A tryptophan on one helix of the target marked the site, with a phenylalanine, a tyrosine and several acidic side chains spread across the same face. The target was a CdiI immunity protein domain-containing protein from Enterobacterales, and the binder was a nanobody. Every complex described here was a computer model, and every binding outcome was predicted from such models rather than measured.

Target sequence: MNIALKEEILKNRNDLIEGTFCFSLFEERFFYPSLLDDLIDNSILFIKENGSDAEVKDFLSWLVNCVDQCFLSHKDEGDLYTIKNYSSEIEKNWMNVWKQKINEINN

Starting nanobody: EVQLVESGGGLVQPGGSLTLSCAASGFTFSIARMAWYRQAPGKKRELVAGIITRSLTKYMDSVKGRFTISRDNAKNSVYLQMNSLRAEDTAVYYCAAGLSPGKWGEEDFDYWGQGTLVTVSS

The predicted pose of the binder on its target:
């Protein structure tokens, strides 16, 4: 089992760890495509080499839910959360590329 | 067997403060979105506050600046700090959990607690 790679992926579940995709999006309100690419690439590699892992699968499902909610909250005038570098292109790529890759990993 | 157990309700004077707690079990707490609802006599249940992560929070307008929702994933608990309480805050307060992304309507949550009564009265 590749414990170091799993730990790197799951750092994102702890939204206190600076430099992770989740901390940047949730706390700093900034979407970094490169951090998401790295997280997805690490997750693909982990599943390919170690097979299905319940903790990683649950994390990836949570990640999809949280990012979807970030975009919903950004567009909701009654919600104080906004994404500082929001663009329709970022959201379109989330929906059409990044989210689809994550869903394929969890299949 | 999912359980959500609220506590911390009671009688408090206007302008006072109260902390509600909700202890969760039977599901993966860290990935759930959590909410506090309240229901006053003769009224529909309404969202008070919702939380996904420490910074992804939502509040009804009348409680903004007075109430703070928080969660502690290590303790499987969600909290509602209520300050500057008013008579109109009198209600039964419910903890709710949702395992899917969605809106903040009553029908969008999967699990509910039994409720804890908050009475704001002089």
């Amino acid at each position: 089992m590749n414990i170091a790679l799993k730990e790197e992926i799951l750092k994102n579940r702890n939204d206190l760890i600076e430099g992770t995709f989740c901390f940047s999006l949730f706390e700093e309100r900034f979407f970094y495509p490169s951090l998401l690419d790295d997280l997805i690439d690490n997750s693909i590699l982990f599943i390919k080499e170690n097979g299905s892992d319940a903790e990683v699968k649950d994390f990836l499902s949570w990640l999809v839910n949280c990012v979807d909610q970030c975009f919903l909250s950004h567009k909701d005038e009654g919600d104080l959360y906004t994404i500082k570098n929001y663009s329709s292109e970022i959201e379109k790529n989330w929906m059409n590329v990044w989210k689809q890759k994550i869903n394929e990993i969890n299949n | 067997e999912v359980q959500l157990v609220e506590s911390g309700g009671g009688l408090v004077q206007p302008g006072g403060s109260l902390t509600l707690s909700c202890a969760a079990s039977g599901f993966t707490f860290s990935i759930a979105r959590m909410a506090w609802y309240r229901q006053a006599p003769g009224k529909k249940r309404e969202l008070v506050a919702g939380i996904i992560t420490r910074s992804l929070t939502k509040y009804m307008d009348s409680v903004k600046g007075r109430f703070t929702i928080s969660r502690d994933n290590a303790k499987n608990s969600v909290y509602l700090q209520m300050n500057s309480l008013r008579a109109e805050d009198t209600a039964v307060y419910y903890c709710a959990a949702g395992l899917s992304p969605g809106k903040w309507g009553e029908e969008d949550f999967d699990y509910w607690g039994q409720g804890t009564l908050v009475t704001v009265s002089s």

Residues were numbered sequentially along each chain, not by an antibody scheme. In the starting nanobody, Ile31 of CDR1 lay against that tryptophan, Trp62, and Pro101 of CDR3 rested on the target's Asn65. CDR2 supplied most of the interface: Ile52 met the target's Gln69, Thr53 its Phe26, and Leu56 its Cys70 and Tyr81, while Arg54 and Lys58 formed salt bridges with its Glu27 and Asp76, respectively. From the framework, Lys64 hydrogen-bonded to the target backbone at Gly78. Each variant carried one replacement in the nanobody and was compared with the parent, meaning the best design up to that point.

Changing Ser55 to Ile in CDR2 was predicted to be harmful. The serine had only grazed the target's Phe26 and Glu27, and with isoleucine the nanobody could not be placed reliably. Isoleucine branches at the beta carbon, right beside the backbone, and that bulk may have been hard to accommodate here.

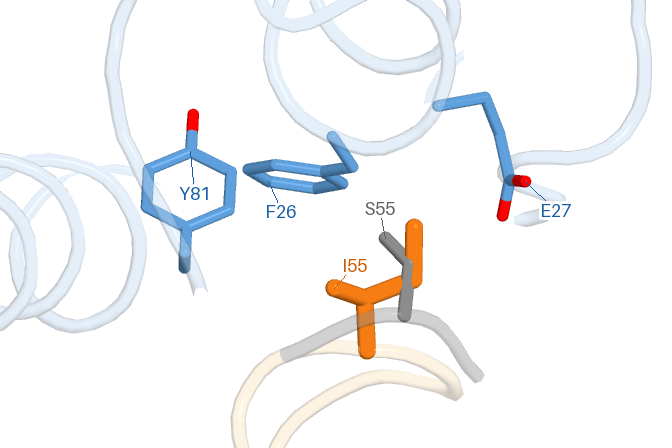
Ser55 to Ile, with the old side chain in gray, the new one in orange, and the target's Phe26, Glu27 and Tyr81 in blue. Only one of the repeated predictions is pictured each time, with dashes for its possible hydrogen bonds; only those that persist from model to model count as bonds in the text.

Pro101 to Thr, in CDR3, was predicted to be neutral, and the parent was kept. Where the proline ring had leaned on the target's Asn65, threonine made only a glancing contact. Apparently neither the ring nor its closer fit was essential in this parent.

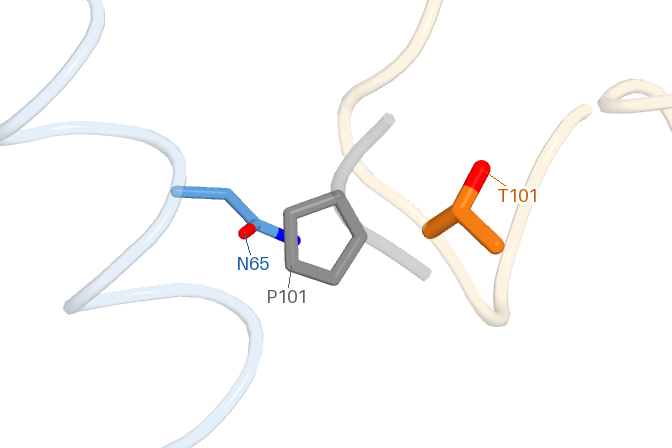
Pro101 to Thr beside the target's Asn65, with the parent laid onto the variant's pose.

The variant taking Ser55 to Leu ranked about level with the parent and was not adopted. Leucine brushed the target's Phe26 and Glu27, as serine had, and just reached Tyr81. It is the same size as isoleucine but branches one carbon farther out, which suggested that the location of the bulk mattered more than its amount.

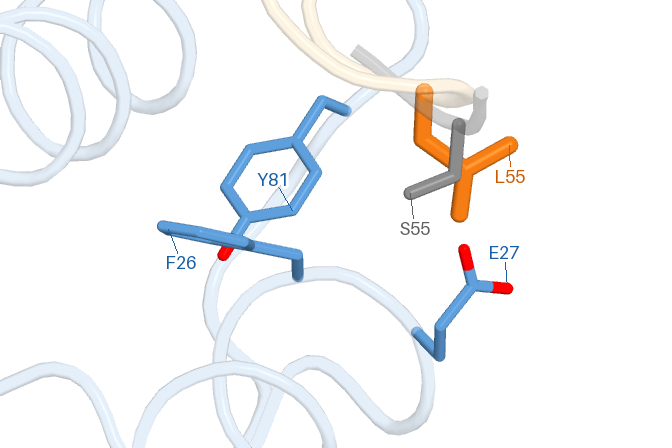
Ser55 to Leu, with the target's Phe26, Glu27 and Tyr81.

Farther along CDR2, Lys58 to Gln was predicted to be harmless, though it offered no gain and was not kept. The salt bridge to the target's Asp76 disappeared, leaving a faint contact with Gln69. Ion pairs on a protein surface often contribute little because water solvates both partners well, and this may have been such a case.

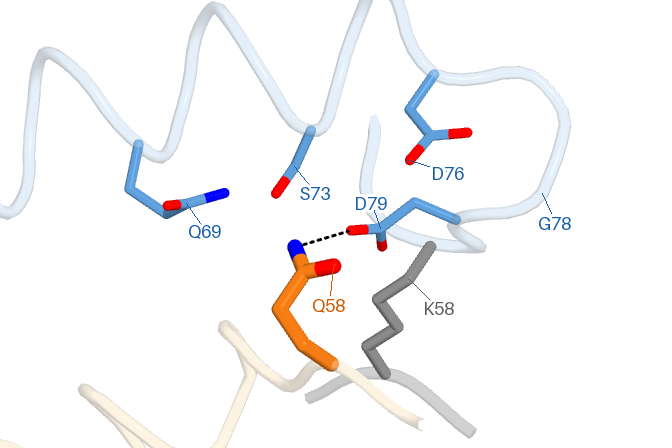
Lys58 to Gln near the target's Gln69, Ser73, Asp76, Gly78 and Asp79.

In CDR1, Ile31 to Leu left the prediction essentially unchanged, so isoleucine stayed. Leucine still lay against the target's Trp62 and also reached Asp58. Either aliphatic side chain seemed able to cover the broad indole ring, and the extra contact brought no evident benefit.

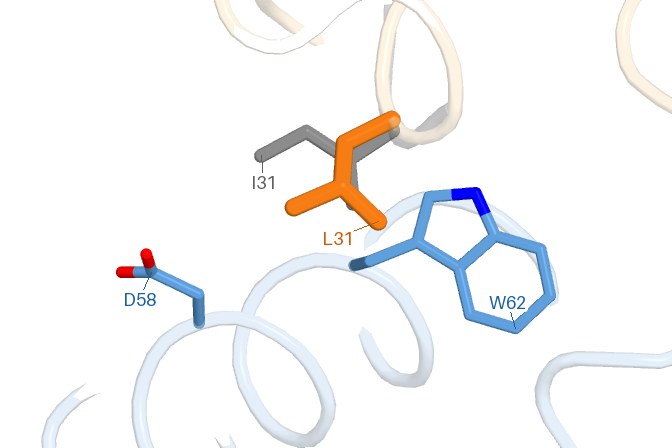
Ile31 to Leu beside the target's Asp58 and Trp62.

Ile52 to Ser, in CDR2, came out behind in the prediction. Isoleucine had pressed against the target's Gln69, whereas the serine variant had no dependable docked arrangement. Although glutamine has a polar tip, its methylene groups offer a surface for nonpolar packing, and serine was probably too short and polar to use it.

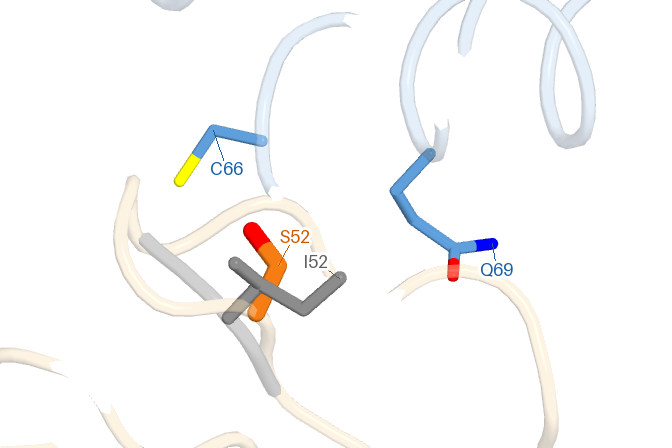
Ile52 to Ser, laid onto the parent's pose, with the target's Cys66 and Gln69.

A predicted loss followed the replacement of Pro101 to Leu. Proline had sat against the target's Asn65, but the variant's position on the target was too uncertain to assign contacts. Since threonine had been tolerated here, one plausible reading was that this spot accepted compact side chains and leucine reached too far.

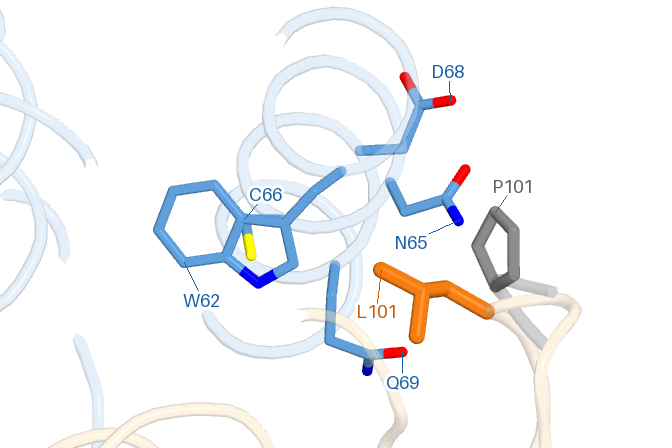
Pro101 to Leu, laid onto the parent's pose, with the target's Trp62, Asn65, Cys66, Asp68 and Gln69.

Ser30 to Ala, in CDR1, ranked worse than the parent. Serine had made only slight contact with the target's Trp62, yet without its hydroxyl the model gave no trustworthy complex. So faint a contact did not explain the result.

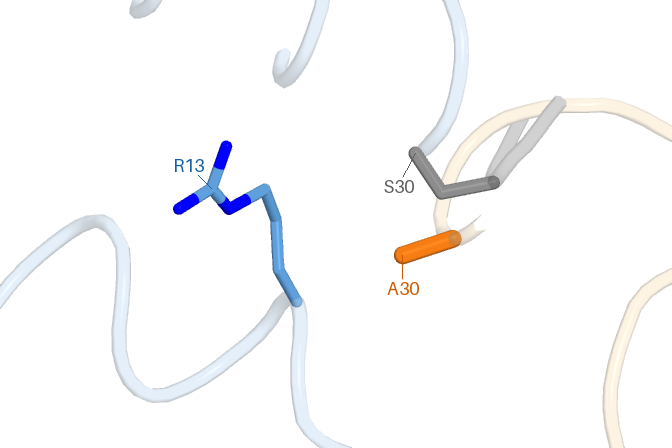
Ser30 to Ala near the target's Arg13.

Gly102 to Pro, in CDR3, produced a large predicted gain, and this variant became the parent. Glycine had skimmed the target's Gln69; proline settled against Asn65, taking over that contact from the nanobody's Pro101. Elsewhere, the target's loop residue Asp15 gained packing from the nanobody's Arg54 and a hydrogen bond from its framework Asn73. Glycine allows the backbone the most freedom and proline the least, so the replacement may have steadied CDR3 in a shape that seated the whole nanobody better. The effects of stiffening and of the new contacts could not be separated.

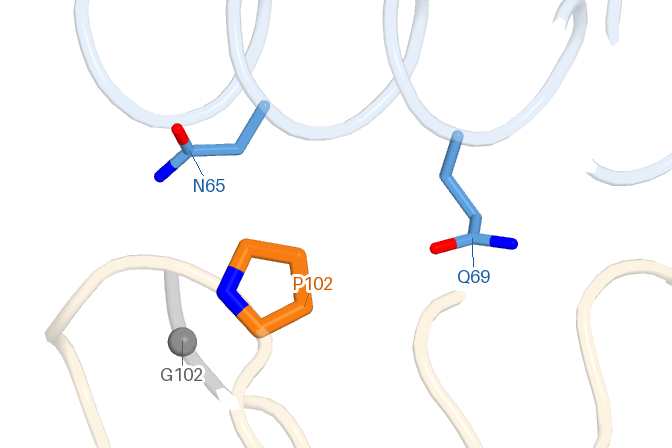
Gly102 to Pro with the target's Asn65 and Gln69, the earlier binder laid onto the variant's pose.

On the parent now carrying Pro102, Ile52 to Ala was predicted to be strongly deleterious. Isoleucine had still been resting on the target's Gln69, and trimming it to a methyl group left no convincing binding geometry. Alanine is nonpolar, so the earlier loss with serine probably reflected missing volume as well as any cost of polarity.

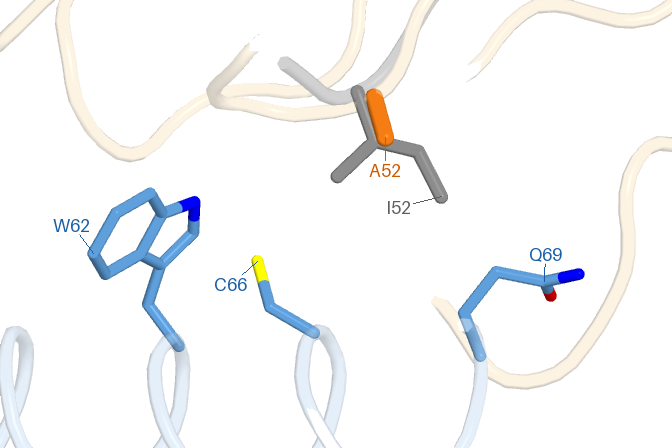
Ile52 to Ala, laid onto the parent's pose, with the target's Trp62, Cys66 and Gln69.

At the neighboring CDR2 position, Thr53 to Asp ranked far worse. Threonine had lain against the target's Phe26, while the aspartate variant could not be docked with any certainty. A carboxylate is costly to strip of water, and a phenyl ring offers little in return, which likely made this a poor pairing.

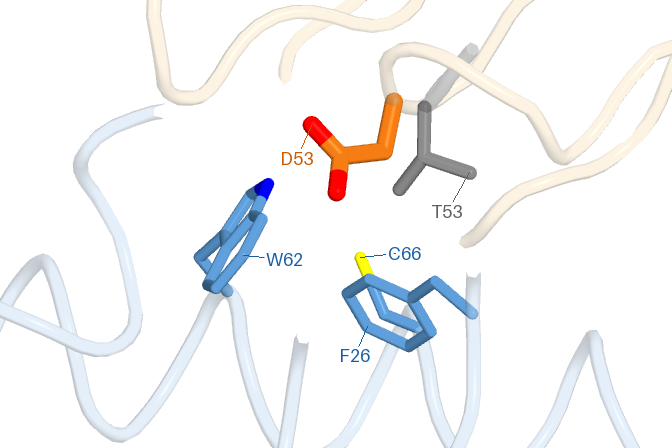
Thr53 to Asp among the target's Phe26, Trp62 and Cys66.

Ser55 to Thr came out far behind in the prediction. In this parent, serine had a more definite role than at the start, hydrogen-bonding to the target's Glu27 and to the backbone of Phe26. Threonine kept only the backbone bond. The nanobody's Arg54 also lost its salt bridge and backbone hydrogen bond to the target's Asp15 and met Leu16 instead, while its Asn73 let go of Asp15. Threonine is beta-branched like isoleucine, so crowding near the backbone could account for both losses and for the tolerance of leucine, although leucine had been tried only in the starting design.

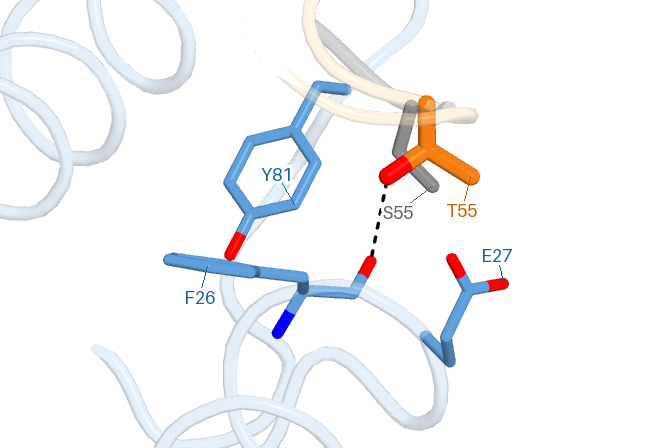
Ser55 to Thr beside the target's Phe26, Glu27 and Tyr81.

Ile52 to Leu was predicted to be very harmful. Leucine preserved the contact with the target's Gln69 and added Cys66. However, the nanobody's Arg54 traded packing against the target's Asp15 for Leu16, and its Asn73 lost the hydrogen bond to Asp15. Moving the branch point may have shifted how CDR2 sat, so that an added local contact came at a greater cost elsewhere.

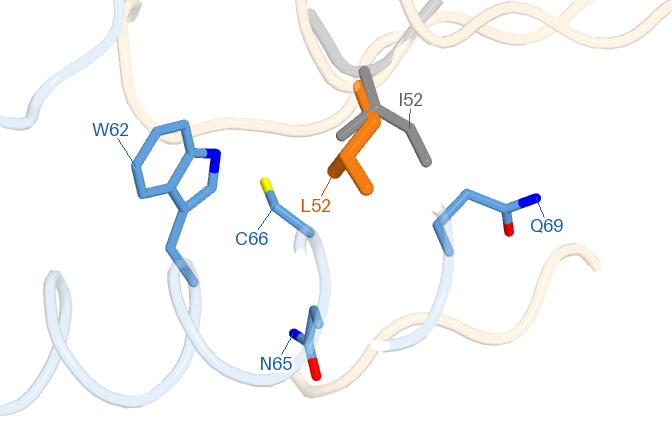
Ile52 to Leu with the target's Trp62, Asn65, Cys66 and Gln69.

With Thr57 to Ser, also in CDR2, there was a large predicted loss. Both side chains came only marginally into contact with the target's Asp79, so the interface offered no explanation. The replacement removed a beta branch, a feature that favors extended backbone conformations and may have supported the nanobody's own structure here.

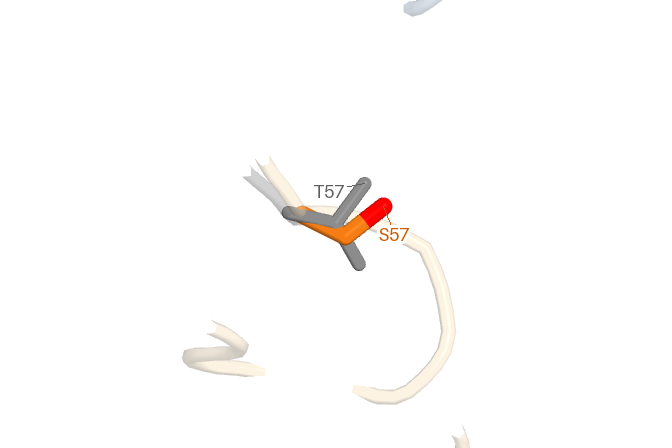
Thr57 to Ser, with no target residue close enough to be drawn.

Gly98 to Ala, in CDR3, was predicted to be beneficial and joined Pro102 in the parent. Neither residue made lasting contact with the target, but the nanobody's Pro101 regained its packing against the target's Asn65. The effect was presumably indirect: alanine restricts the backbone more than glycine does and may have helped present the loop to the target helix.

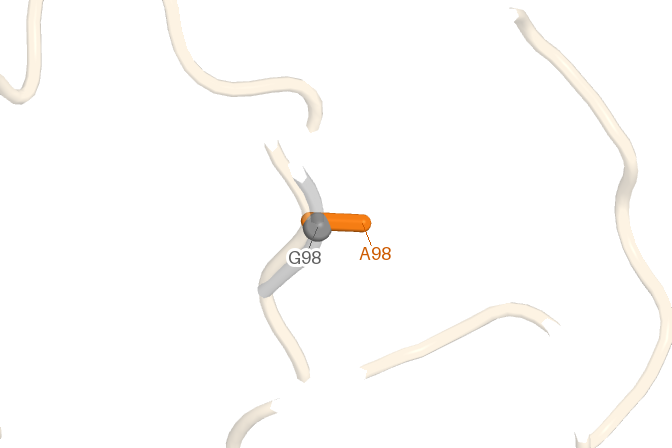
Gly98 to Ala, with no target residue near enough to appear.

The variant changing Ile31 to Asn ranked far worse than this new parent. By then isoleucine was nestled among the target's Arg13, Asp58 and Trp62, and with asparagine no reliable complex emerged. Asparagine resembles leucine in shape but ends in a polar amide. Given that leucine had been tolerated, nonpolar character seemed to be what this patch required.

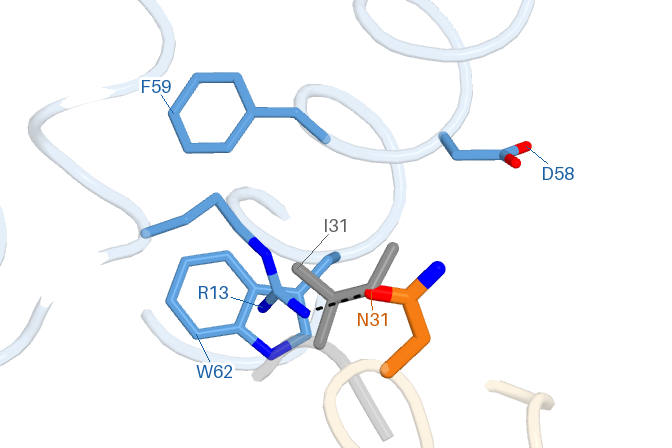
Ile31 to Asn among the target's Arg13, Asp58, Phe59 and Trp62.

Thr57 to Ile came out ahead in the prediction and was carried forward with Ala98 and Pro102. Like threonine, isoleucine scarcely reached the target's Asp79, so contacts again did not account for the outcome. The comparison with serine was more informative. Serine kept the hydroxyl and dropped the branch, whereas isoleucine did the reverse, pointing to beta branching or nonpolar bulk as the useful property.

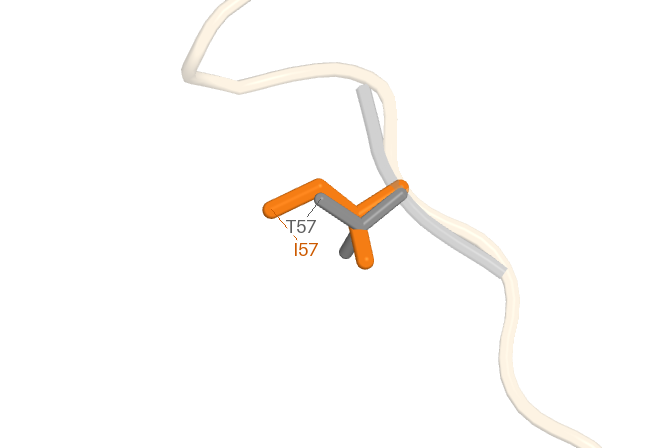
Thr57 to Ile, with no target residue within drawing range.

Ile52 to Trp was predicted to be highly deleterious. In place of isoleucine's fit against the target's Gln69, the model found no well-defined way to seat the nanobody. The indole was probably too large for the space beside the helix. Smaller, larger and differently branched residues had all ranked worse, suggesting a close requirement for shape.

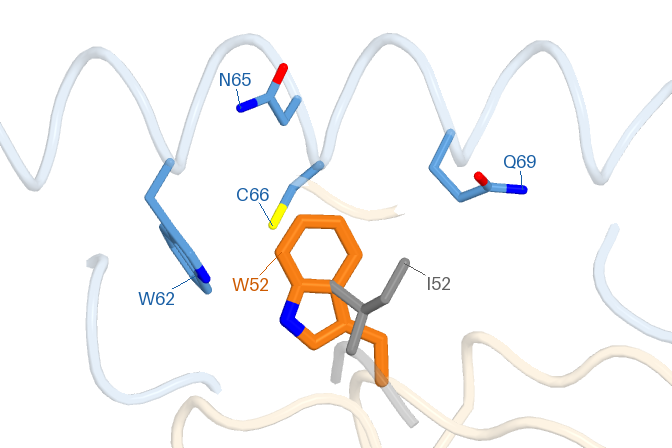
Ile52 to Trp with the target's Trp62, Asn65, Cys66 and Gln69.

Ser30 to Ile fell far behind the parent in the prediction. Serine had by then come to lie against the target's Arg13. Isoleucine kept that contact and added Asn14, but the nanobody's Arg54 lost its packing against the target's Glu27. The extra bulk may have nudged the nanobody out of position. Because alanine had also been unfavorable, small size alone seemed insufficient, and the hydroxyl may have mattered too.

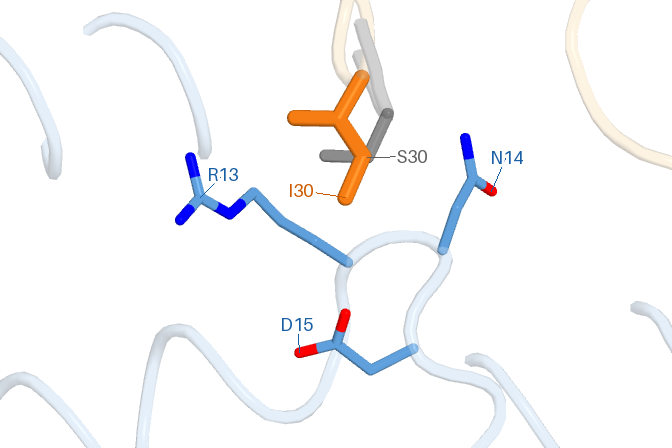
Ser30 to Ile near the target's Arg13, Asn14 and Asp15.

The best design overall combined Thr57 to Ile, Gly98 to Ala and Gly102 to Pro. It ranked far better than the starting nanobody, and its interface was predicted with confidence.

Final nanobody: EVQLVESGGGLVQPGGSLTLSCAASGFTFSIARMAWYRQAPGKKRELVAGIITRSLIKYMDSVKGRFTISRDNAKNSVYLQMNSLRAEDTAVYYCAAALSPPKWGEEDFDYWGQGTLVTVSS

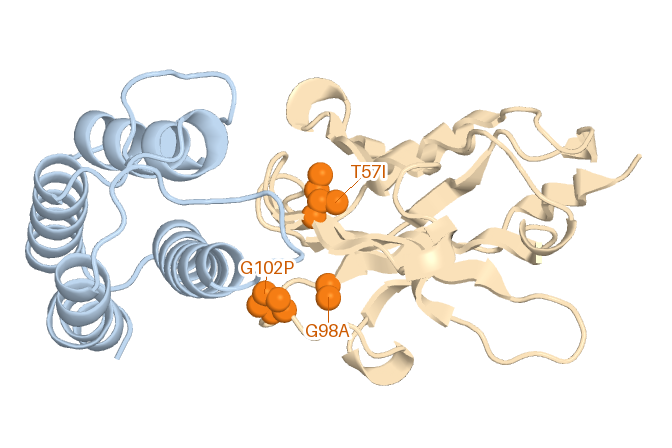
The whole final complex, with the target in pale blue, the nanobody in pale orange, and its Ile57, Ala98 and Pro102 side chains as orange spheres.

Against this target, the predictions favored closely fitted packing combined with polar contacts to two acidic residues. The packing called for an aliphatic residue, isoleucine or leucine, at nanobody position 31 against the target's Trp62, isoleucine specifically at 52 against Gln69, and threonine rather than aspartate at 53 against Phe26. The nanobody's Leu56 covered the target's Gln69, Cys70 and Tyr81. On the polar side, the nanobody's Arg54 bridged the target's Asp15 and Glu27, its Asn73 hydrogen-bonded to Asp15, and its Ser55 engaged Glu27 and the Phe26 backbone. Arg54, Leu56 and Asn73 were never replaced, so their importance rested on modeled contacts alone. The salt bridge from the nanobody's Lys58 appeared dispensable.

Around these contacts, the predictions favored nanobody residues likely to restrain the backbone: proline at 102 against the target's Asn65, alanine over glycine at 98, and a beta-branched side chain at 57, preferably isoleucine. They disfavored a polar amide at 31, a negative charge at 53, beta branching at 55, leucine at 101, and every replacement tried for Ser30 or Ile52, even those that touched more of the target.